# Changes to a nanobody modelled against a Leptospira VapC toxin

The target is a VapC family toxin from a type II toxin-antitoxin system of Leptospira.

Target sequence: MIKTIIDTGPIVAFFDESDNYCLQVRSFLKNFKGRLFTSLAVVTEVSYLLSDNKRIQKAFIEWINNNAISILNQDNEHFTSILYFMDKYSDRPMDFADASLMTLSDVYEINNIFTLDSDFRFYKSKKGKSLKIINENMIKD

Starting nanobody, numbered sequentially along the chain rather than by an antibody scheme: QVQLVESGGGLVQAGGSLRLSCAASGSILSAIFIGWYRQAPGKQRELVAAIIGGGITEYADSVKGRFTLSRDNAKNTVYLQMNSLKPEDTAVYYCNVSLGGDYWGQGTQVTVSS

Nothing here has been measured: every structure and every effect on binding is a model's prediction.

Mutant 1. The first change puts tryptophan in place of Ile52, a residue in the binder's CDR2 loop that lies against the target's Phe14 and Arg26. Following this change, the complex shows improved predicted binding. Trp52 keeps both partners and also reaches the target's Lys30, probably because its broad ring can cover an aromatic neighbour and the long stems of basic side chains at once. Elsewhere, binder Ser30 settles against target Ala68, while binder Glu58 loses both its salt bridge to Arg26 and its unfavourable closeness to target Glu17. Trp52 is carried forward.

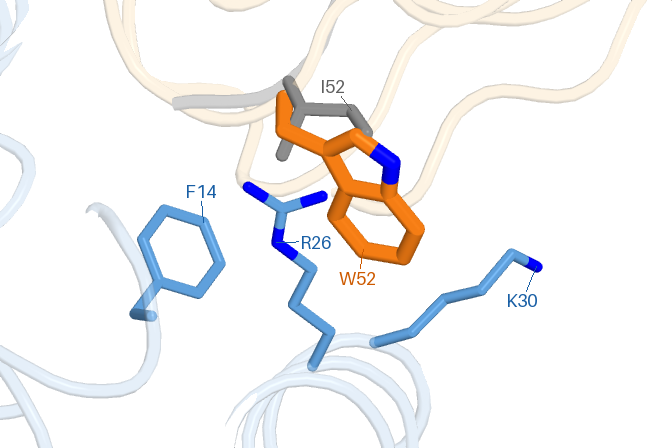
Tryptophan in place of Ile52 beside the target's Phe14, Arg26 and Lys30, with the old side chain gray, the new one orange and the target's residues blue. In every panel, a dashed line is a polar contact in that particular model; some don't hold up in repeat predictions, and the text doesn't count them.

Mutant 2. Glutamine goes in place of Trp52, which covers the target's Phe14, Arg26 and Lys30, and tyrosine in place of Asp102, a CDR3 residue that forms a salt bridge with the same lysine. The model says this pair greatly weakens the interface relative to the best design so far. It cannot place the binder with confidence, so no new contacts can be described. Losing the ring and losing the charge could each undermine the hold on Lys30, but the mutant does not separate the two.

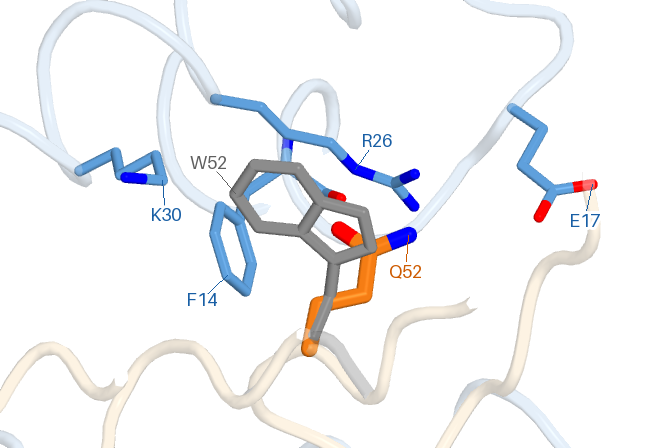
Glutamine in place of Trp52, laid onto the earlier design's pose, with the target's Phe14, Glu17, Arg26 and Lys30.

Mutant 3. Phenylalanine is tried in place of Gly100, a CDR3 residue that only grazes the target's Phe32 and Lys33. The predicted outlook for binding is neutral. The new ring rests against the target's Arg35, a contact that may be too peripheral and exposed to add much. The best design so far keeps its glycine.

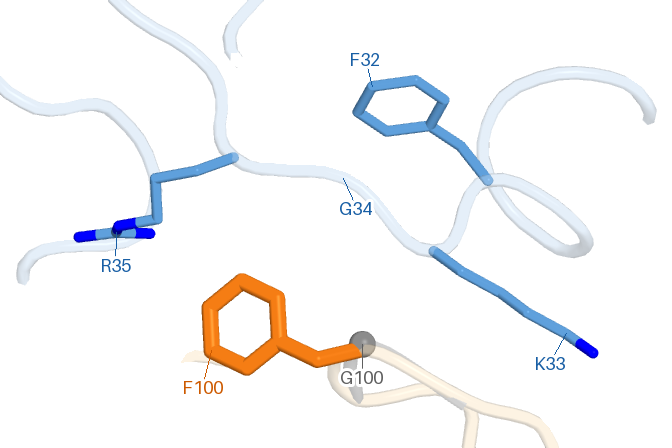
Phenylalanine in place of Gly100, with the target's Phe32, Lys33, Gly34 and Arg35.

Mutant 4. This mutant has leucine in place of Ala31, a CDR1 residue in faint contact with the target's Trp63. When the leucine is introduced, the complex is predicted to be weaker. The backbone at position 31 now forms a hydrogen bond to Trp63, but the larger side chain finds nothing on the target to lie against. The contacts do not explain the loss, and Ala31 stays.

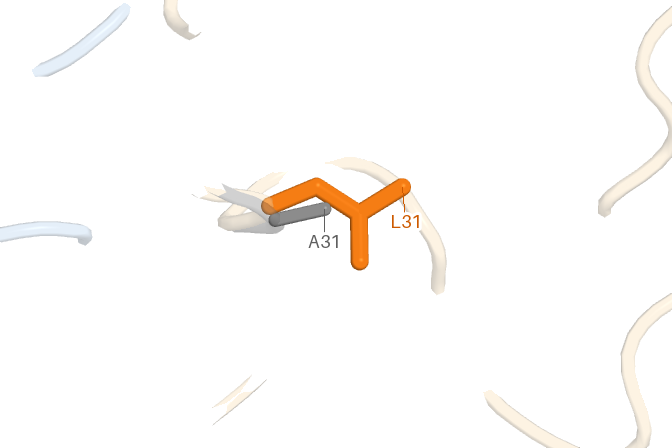
Leucine in place of Ala31, with no target residue near enough to be drawn.

Mutant 5. Valine goes in place of Ile32, a CDR1 residue that in the best design so far sits against the target's Phe14, Leu29 and Trp63. For this mutant, the predicted affinity improves. Val32 keeps Phe14 and Leu29 but gives up Trp63, and the neighbouring binder residue Ala31 gains a backbone hydrogen bond to that tryptophan. Valine is branched and nonpolar like isoleucine but one carbon smaller, which may let the loop sit more comfortably on this hydrophobic patch. Val32 is carried forward along with Trp52.

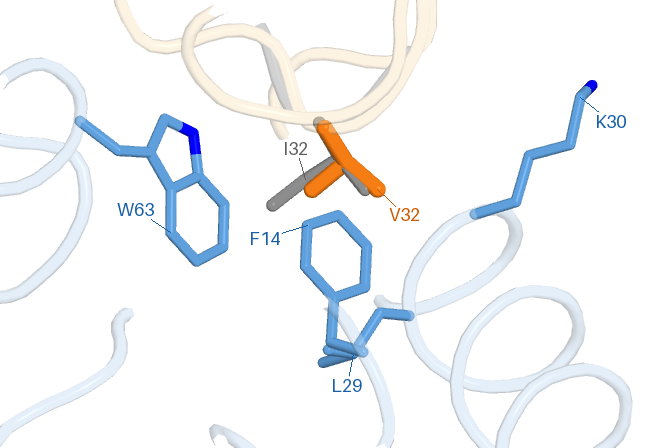
Valine in place of Ile32, with the target's Phe14, Leu29, Lys30 and Trp63.

Mutant 6. The change is asparagine in place of Gly54, a CDR2 residue that lightly brushes the target's Phe15, Ala59, Glu62 and Trp63. Following it, the modelled complex shows severely impaired binding. Asn54 lies against Phe15, and the binder shifts. Its Trp52 leaves Phe14, its Ile56 moves from Phe15 to Glu17, and its Ala31 loses the hydrogen bond to Trp63. New contacts from binder Ser30 to target Asn66, and between the backbones of binder Gly100 and target Gly34, evidently do not compensate. A short polar amide may be a poor match for these aromatic surroundings, and the change is dropped.

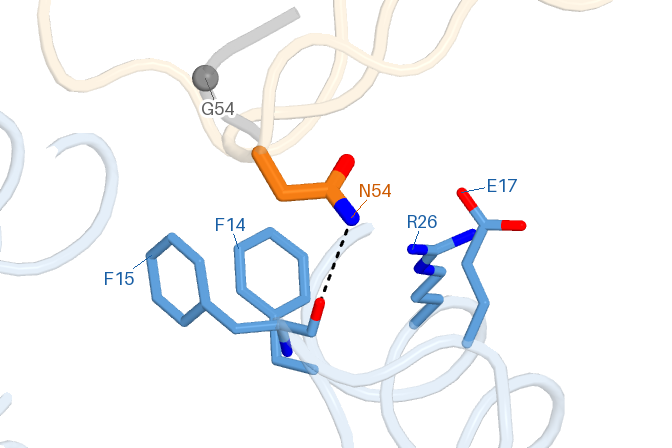
Asparagine in place of Gly54, with the old binder laid onto the new pose, beside the target's Phe14, Phe15, Glu17 and Arg26.

Mutant 7. Arginine goes in place of Trp52, the ring over the target's Phe14, Arg26 and Lys30, and glycine in place of Ser98, a CDR3 residue that touches Lys30 and hydrogen-bonds to its backbone. The model says these changes weaken the interface drastically, and it finds no reliable arrangement for the complex. Arginine would bring positive charge to an already basic patch, while glycine removes the serine's hydroxyl and loosens the loop. Either or both could be responsible, and neither is kept.

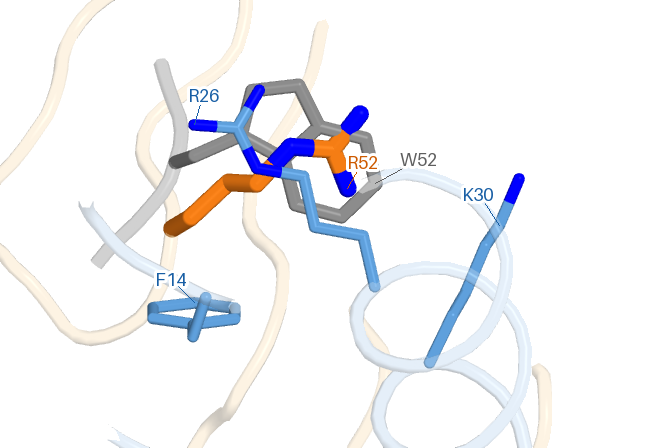
Arginine in place of Trp52, with the target's Phe14, Arg26 and Lys30.

Mutant 8. Glycine goes in place of Ser30 in CDR1, and tyrosine in place of Gly54 in CDR2. The serine touches the target's Ala68 and bonds through its backbone to Trp63, while Gly54 skims Phe15, Ala59, Glu62 and Trp63. The computed binding outlook is neutral. Gly30 keeps the backbone bond but loses Ala68, and Tyr54 spreads along a target helix over Ala59, Glu62, Trp63 and Asn66. A gain might be cancelling a loss, or both changes might matter little. The best design so far is unchanged.

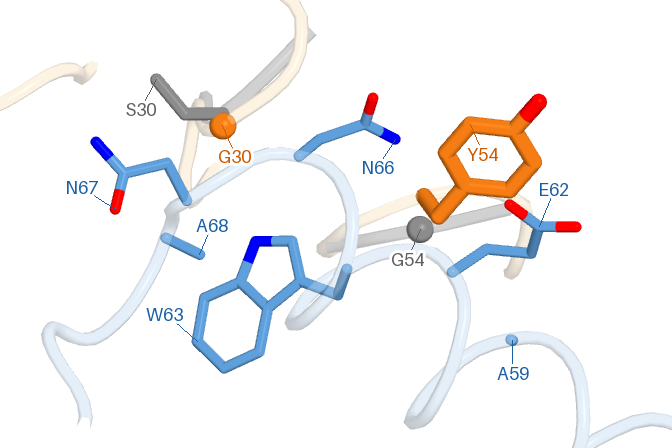
Tyrosine in place of Gly54 and glycine in place of Ser30, with the target's Ala59, Glu62, Trp63, Asn66, Asn67 and Ala68.

Mutant 9. Arginine is tried in place of Gly55, a CDR2 residue that just reaches the target's Ala59. When it is introduced, the complex is predicted to be about as tight as before. The arginine lies against Ala59 and Glu62 and forms a salt bridge with the glutamate, while binder Val32 gains contact with target Trp63. Surface salt bridges often repay little more than the cost of shedding water and fixing a flexible side chain, which may be the case here. The arginine is not adopted.

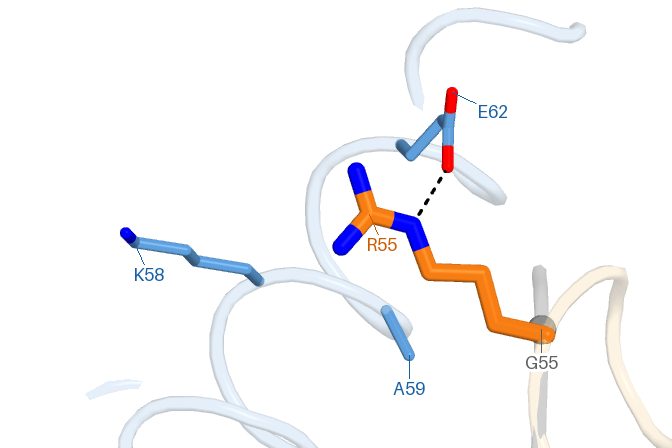
Arginine in place of Gly55, with the target's Lys58, Ala59 and Glu62.

Mutant 10. Glycine in place of Ser30 is now the only change, removing a side chain from a residue that meets the target's Ala68 and makes a backbone hydrogen bond to Trp63. For this mutant, the predicted affinity holds steady. The hydrogen bond survives, as it needs no side chain, and the lost contact with Ala68 appears to be worth little. With nothing gained, Ser30 remains.

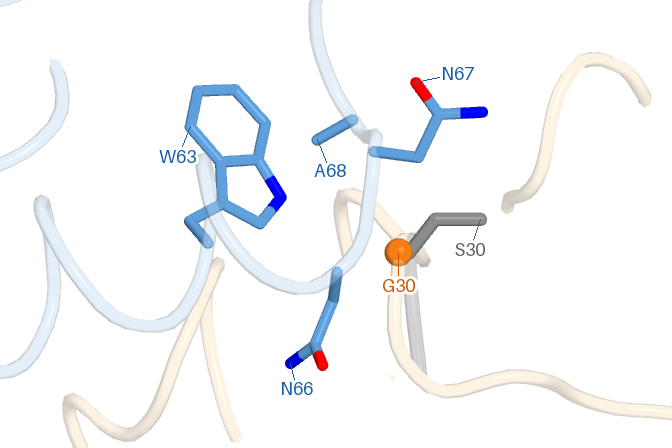
Glycine in place of Ser30, with the target's Trp63, Asn66, Asn67 and Ala68.

Mutant 11. Tyrosine in place of Gly54 is likewise tried alone, at the position loosely bordered by the target's Phe15, Ala59, Glu62 and Trp63. Following this change, the complex shows essentially unchanged predicted binding. The ring lies against Glu62, Trp63 and Asn66. Since tyrosine is tolerated, the trouble with asparagine is unlikely to be size or a strict need for glycine. The added surface brings no clear benefit in this mutant, so the best design so far retains Gly54.

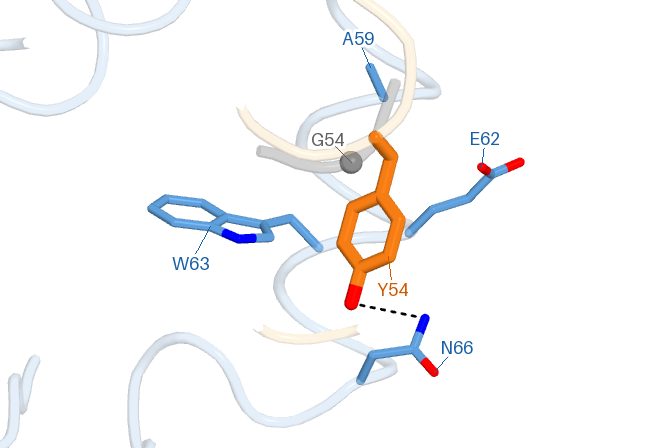
Tyrosine in place of Gly54, with the target's Ala59, Glu62, Trp63 and Asn66.

Mutant 12. Alanine goes in place of Gly55, which has only a glancing contact with the target's Ala59. The model says this leaves the interface about as strong as it was. Ala55 sits against Ala59 and makes a backbone hydrogen bond to the target's Arg55, but binder Ile56 loses its own contact with Ala59. One contact seems to be traded for another, and the mutant is set aside.

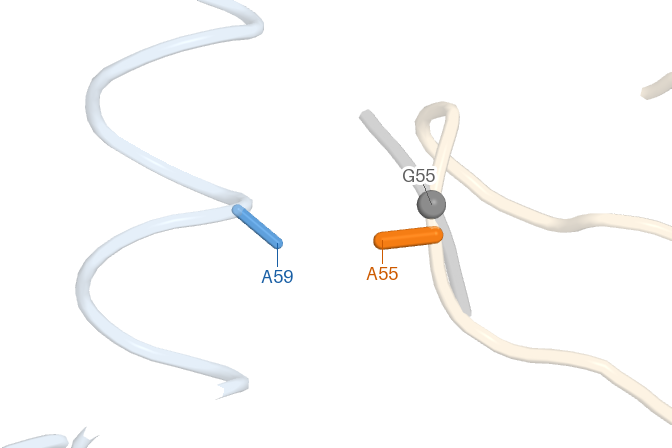
Alanine in place of Gly55, with the target's Ala59.

Mutant 13. Tyrosine goes in place of Val32, which rests on the target's Phe14 and Leu29, and tryptophan in place of Gly100, at the fringe of the target's Phe32 and Lys33. The predicted binding outlook is strongly negative. Tyr32 loses Phe14 and lies instead against the target's Leu29, Phe32, Leu36 and Trp63, while Trp100 meets Arg35. The tyrosine is the likelier cause, since position 32 prefers valine even to isoleucine and position 100 has tolerated a ring. Neither change is tested alone, however, so this remains an inference, and both are discarded.

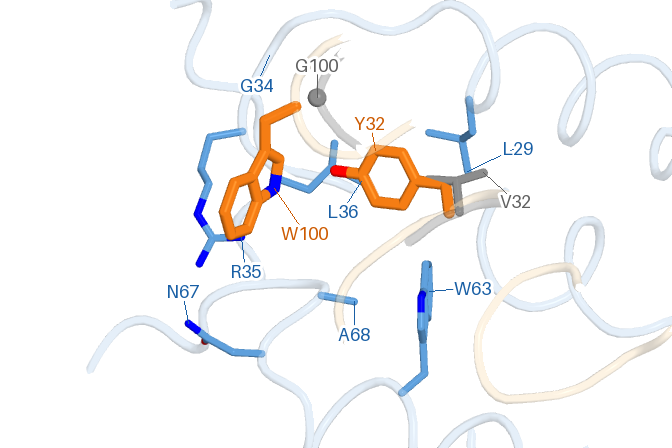
Tyrosine in place of Val32 and tryptophan in place of Gly100, with the target's Leu29, Gly34, Arg35, Leu36, Trp63, Asn67 and Ala68.

Mutant 14. Phenylalanine in place of Gly100 returns, this time in a binder carrying Val32, with the glycine still only skirting the target's Phe32 and Lys33. When the ring is introduced, the modelled complex is no tighter or weaker to any clear degree. Phe100 touches the target's Met1, Gly34 and Arg35. As in mutant 3, added contact at this edge seems to count for little, and Gly100 stays.

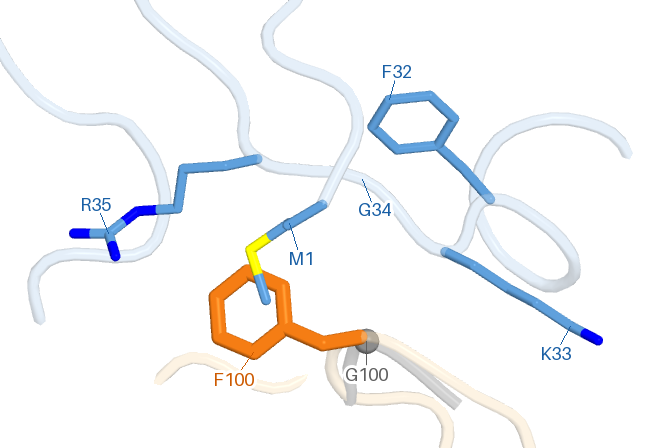
Phenylalanine in place of Gly100, with the target's Met1, Phe32, Lys33, Gly34 and Arg35.

Mutant 15. Valine goes in place of Gly53, a CDR2 residue in slight contact with the target's Phe14 and Trp63, and asparagine in place of Ser98, which touches the target's Lys30 and bonds to its backbone. For this mutant, the predicted affinity declines steeply, and the model settles on no trustworthy binding position. A branched side chain may not fit beside the two aromatic rings, or asparagine may be unable to reproduce the serine's hydrogen bond. The causes cannot be told apart, and both original residues remain.

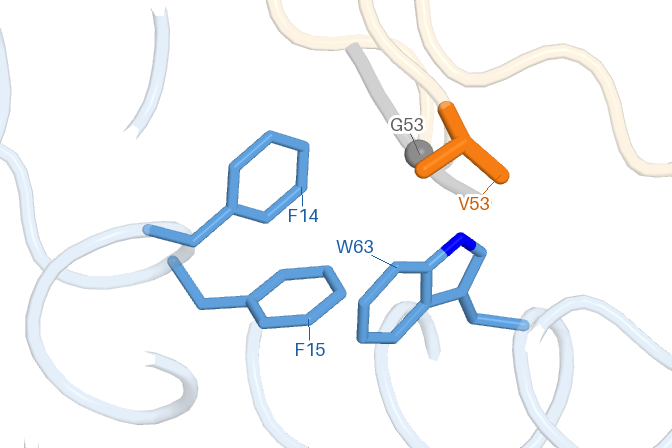
Valine in place of Gly53, with the target's Phe14, Phe15 and Trp63.

Mutant 16. Tyrosine in place of Gly54 is combined with alanine in place of Gly55. Both glycines make only light contact with the target, the first with Phe15, Ala59, Glu62 and Trp63 and the second with Ala59. Following these changes, the complex shows improved predicted binding. Tyr54 lies against Glu62 and Trp63, while Ala55 merely grazes the target's Arg55 and Ala59. Each change was neutral alone, so the gain belongs to the pair, and the contacts do not account for it. Replacing adjacent glycines may steady the loop in a shape that presents the ring well. Both changes are carried forward.

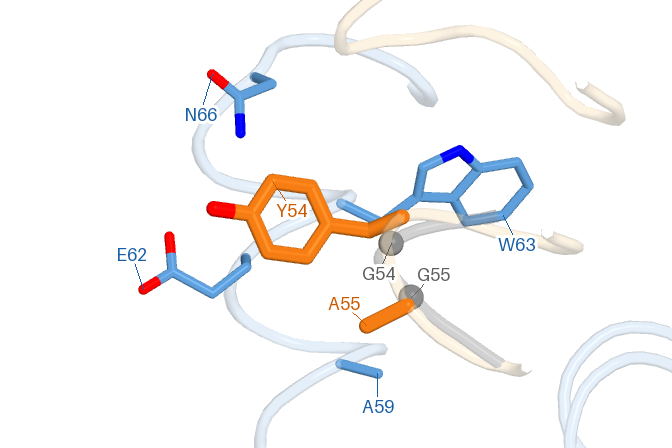
Tyrosine in place of Gly54 and alanine in place of Gly55, with the target's Ala59, Glu62, Trp63 and Asn66.

Mutant 17. Serine is tried in place of Val32, the binder residue seated on the target's Phe14 and Leu29. The model says this weakens the interface compared with the best design so far. Ser32 still touches both residues and adds a hydrogen bond to the backbone of Leu29. That bond probably does not make up for putting a hydroxyl on a hydrophobic patch and covering less of it. Val32 is retained.

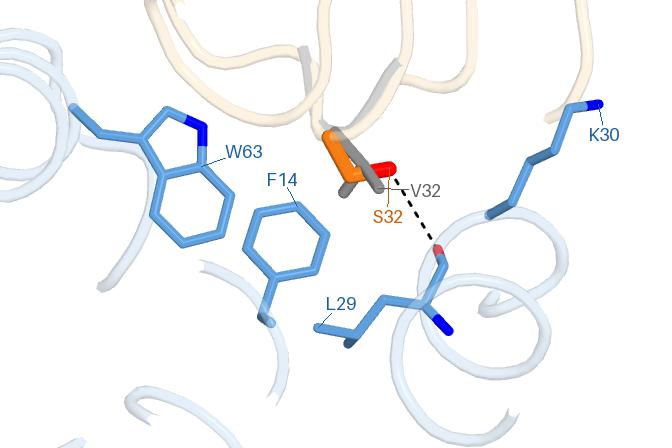
Serine in place of Val32, with the target's Phe14, Leu29, Lys30 and Trp63.

The best design overall is mutant 16, which differs from the starting nanobody by Val32, Trp52, Tyr54 and Ala55. It is predicted to bind far better than the start, and its interface is modelled with confidence.

Final sequence: QVQLVESGGGLVQAGGSLRLSCAASGSILSAVFIGWYRQAPGKQRELVAAIWGYAITEYADSVKGRFTLSRDNAKNTVYLQMNSLKPEDTAVYYCNVSLGGDYWGQGTQVTVSS

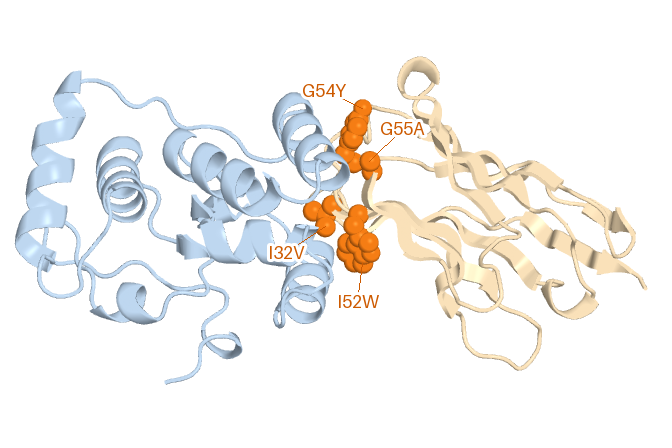
The whole final complex, with the target pale blue, the binder pale orange and the side chains that differ from the start shown as orange spheres.

Against this target, the predictions favor a binder that covers the largely helical surface around Phe14, Leu29, Lys30 and Trp63. Binder position 52 does best with a broad aromatic ring spanning the target's Phe14, Arg26 and Lys30. Position 32 suits a compact nonpolar side chain, with valine preferred to both the larger isoleucine and the polar serine. Tyrosine at 54, lying on the target's Glu62 and Trp63, helps when paired with alanine at 55.

Around these positions, the favored design bonds to Trp63 through the backbone of binder residues 30 and 31. The binder's Leu29 meets target Asn66, and its Ile56 lies against the target's Phe15, Ile56 and Ala59. The target's Lys30 is held by the binder's nonpolar Phe33, hydrogen-bonding Asn96 and Ser98, and acidic Asp102. This group seems worth preserving, although none of its members is changed alone.

The predictions disfavor leucine at binder position 31, serine at 32 and asparagine at 54. They also warn against glutamine or arginine at 52, tyrosine at 32, valine at 53 and replacement of Ser98 or Asp102, though that evidence comes only from paired changes. Phenylalanine at 100 and a salt bridge from 55 add contacts without a clear predicted gain, so fit on the central hydrophobic surface appears to matter more than extra contact at its rim.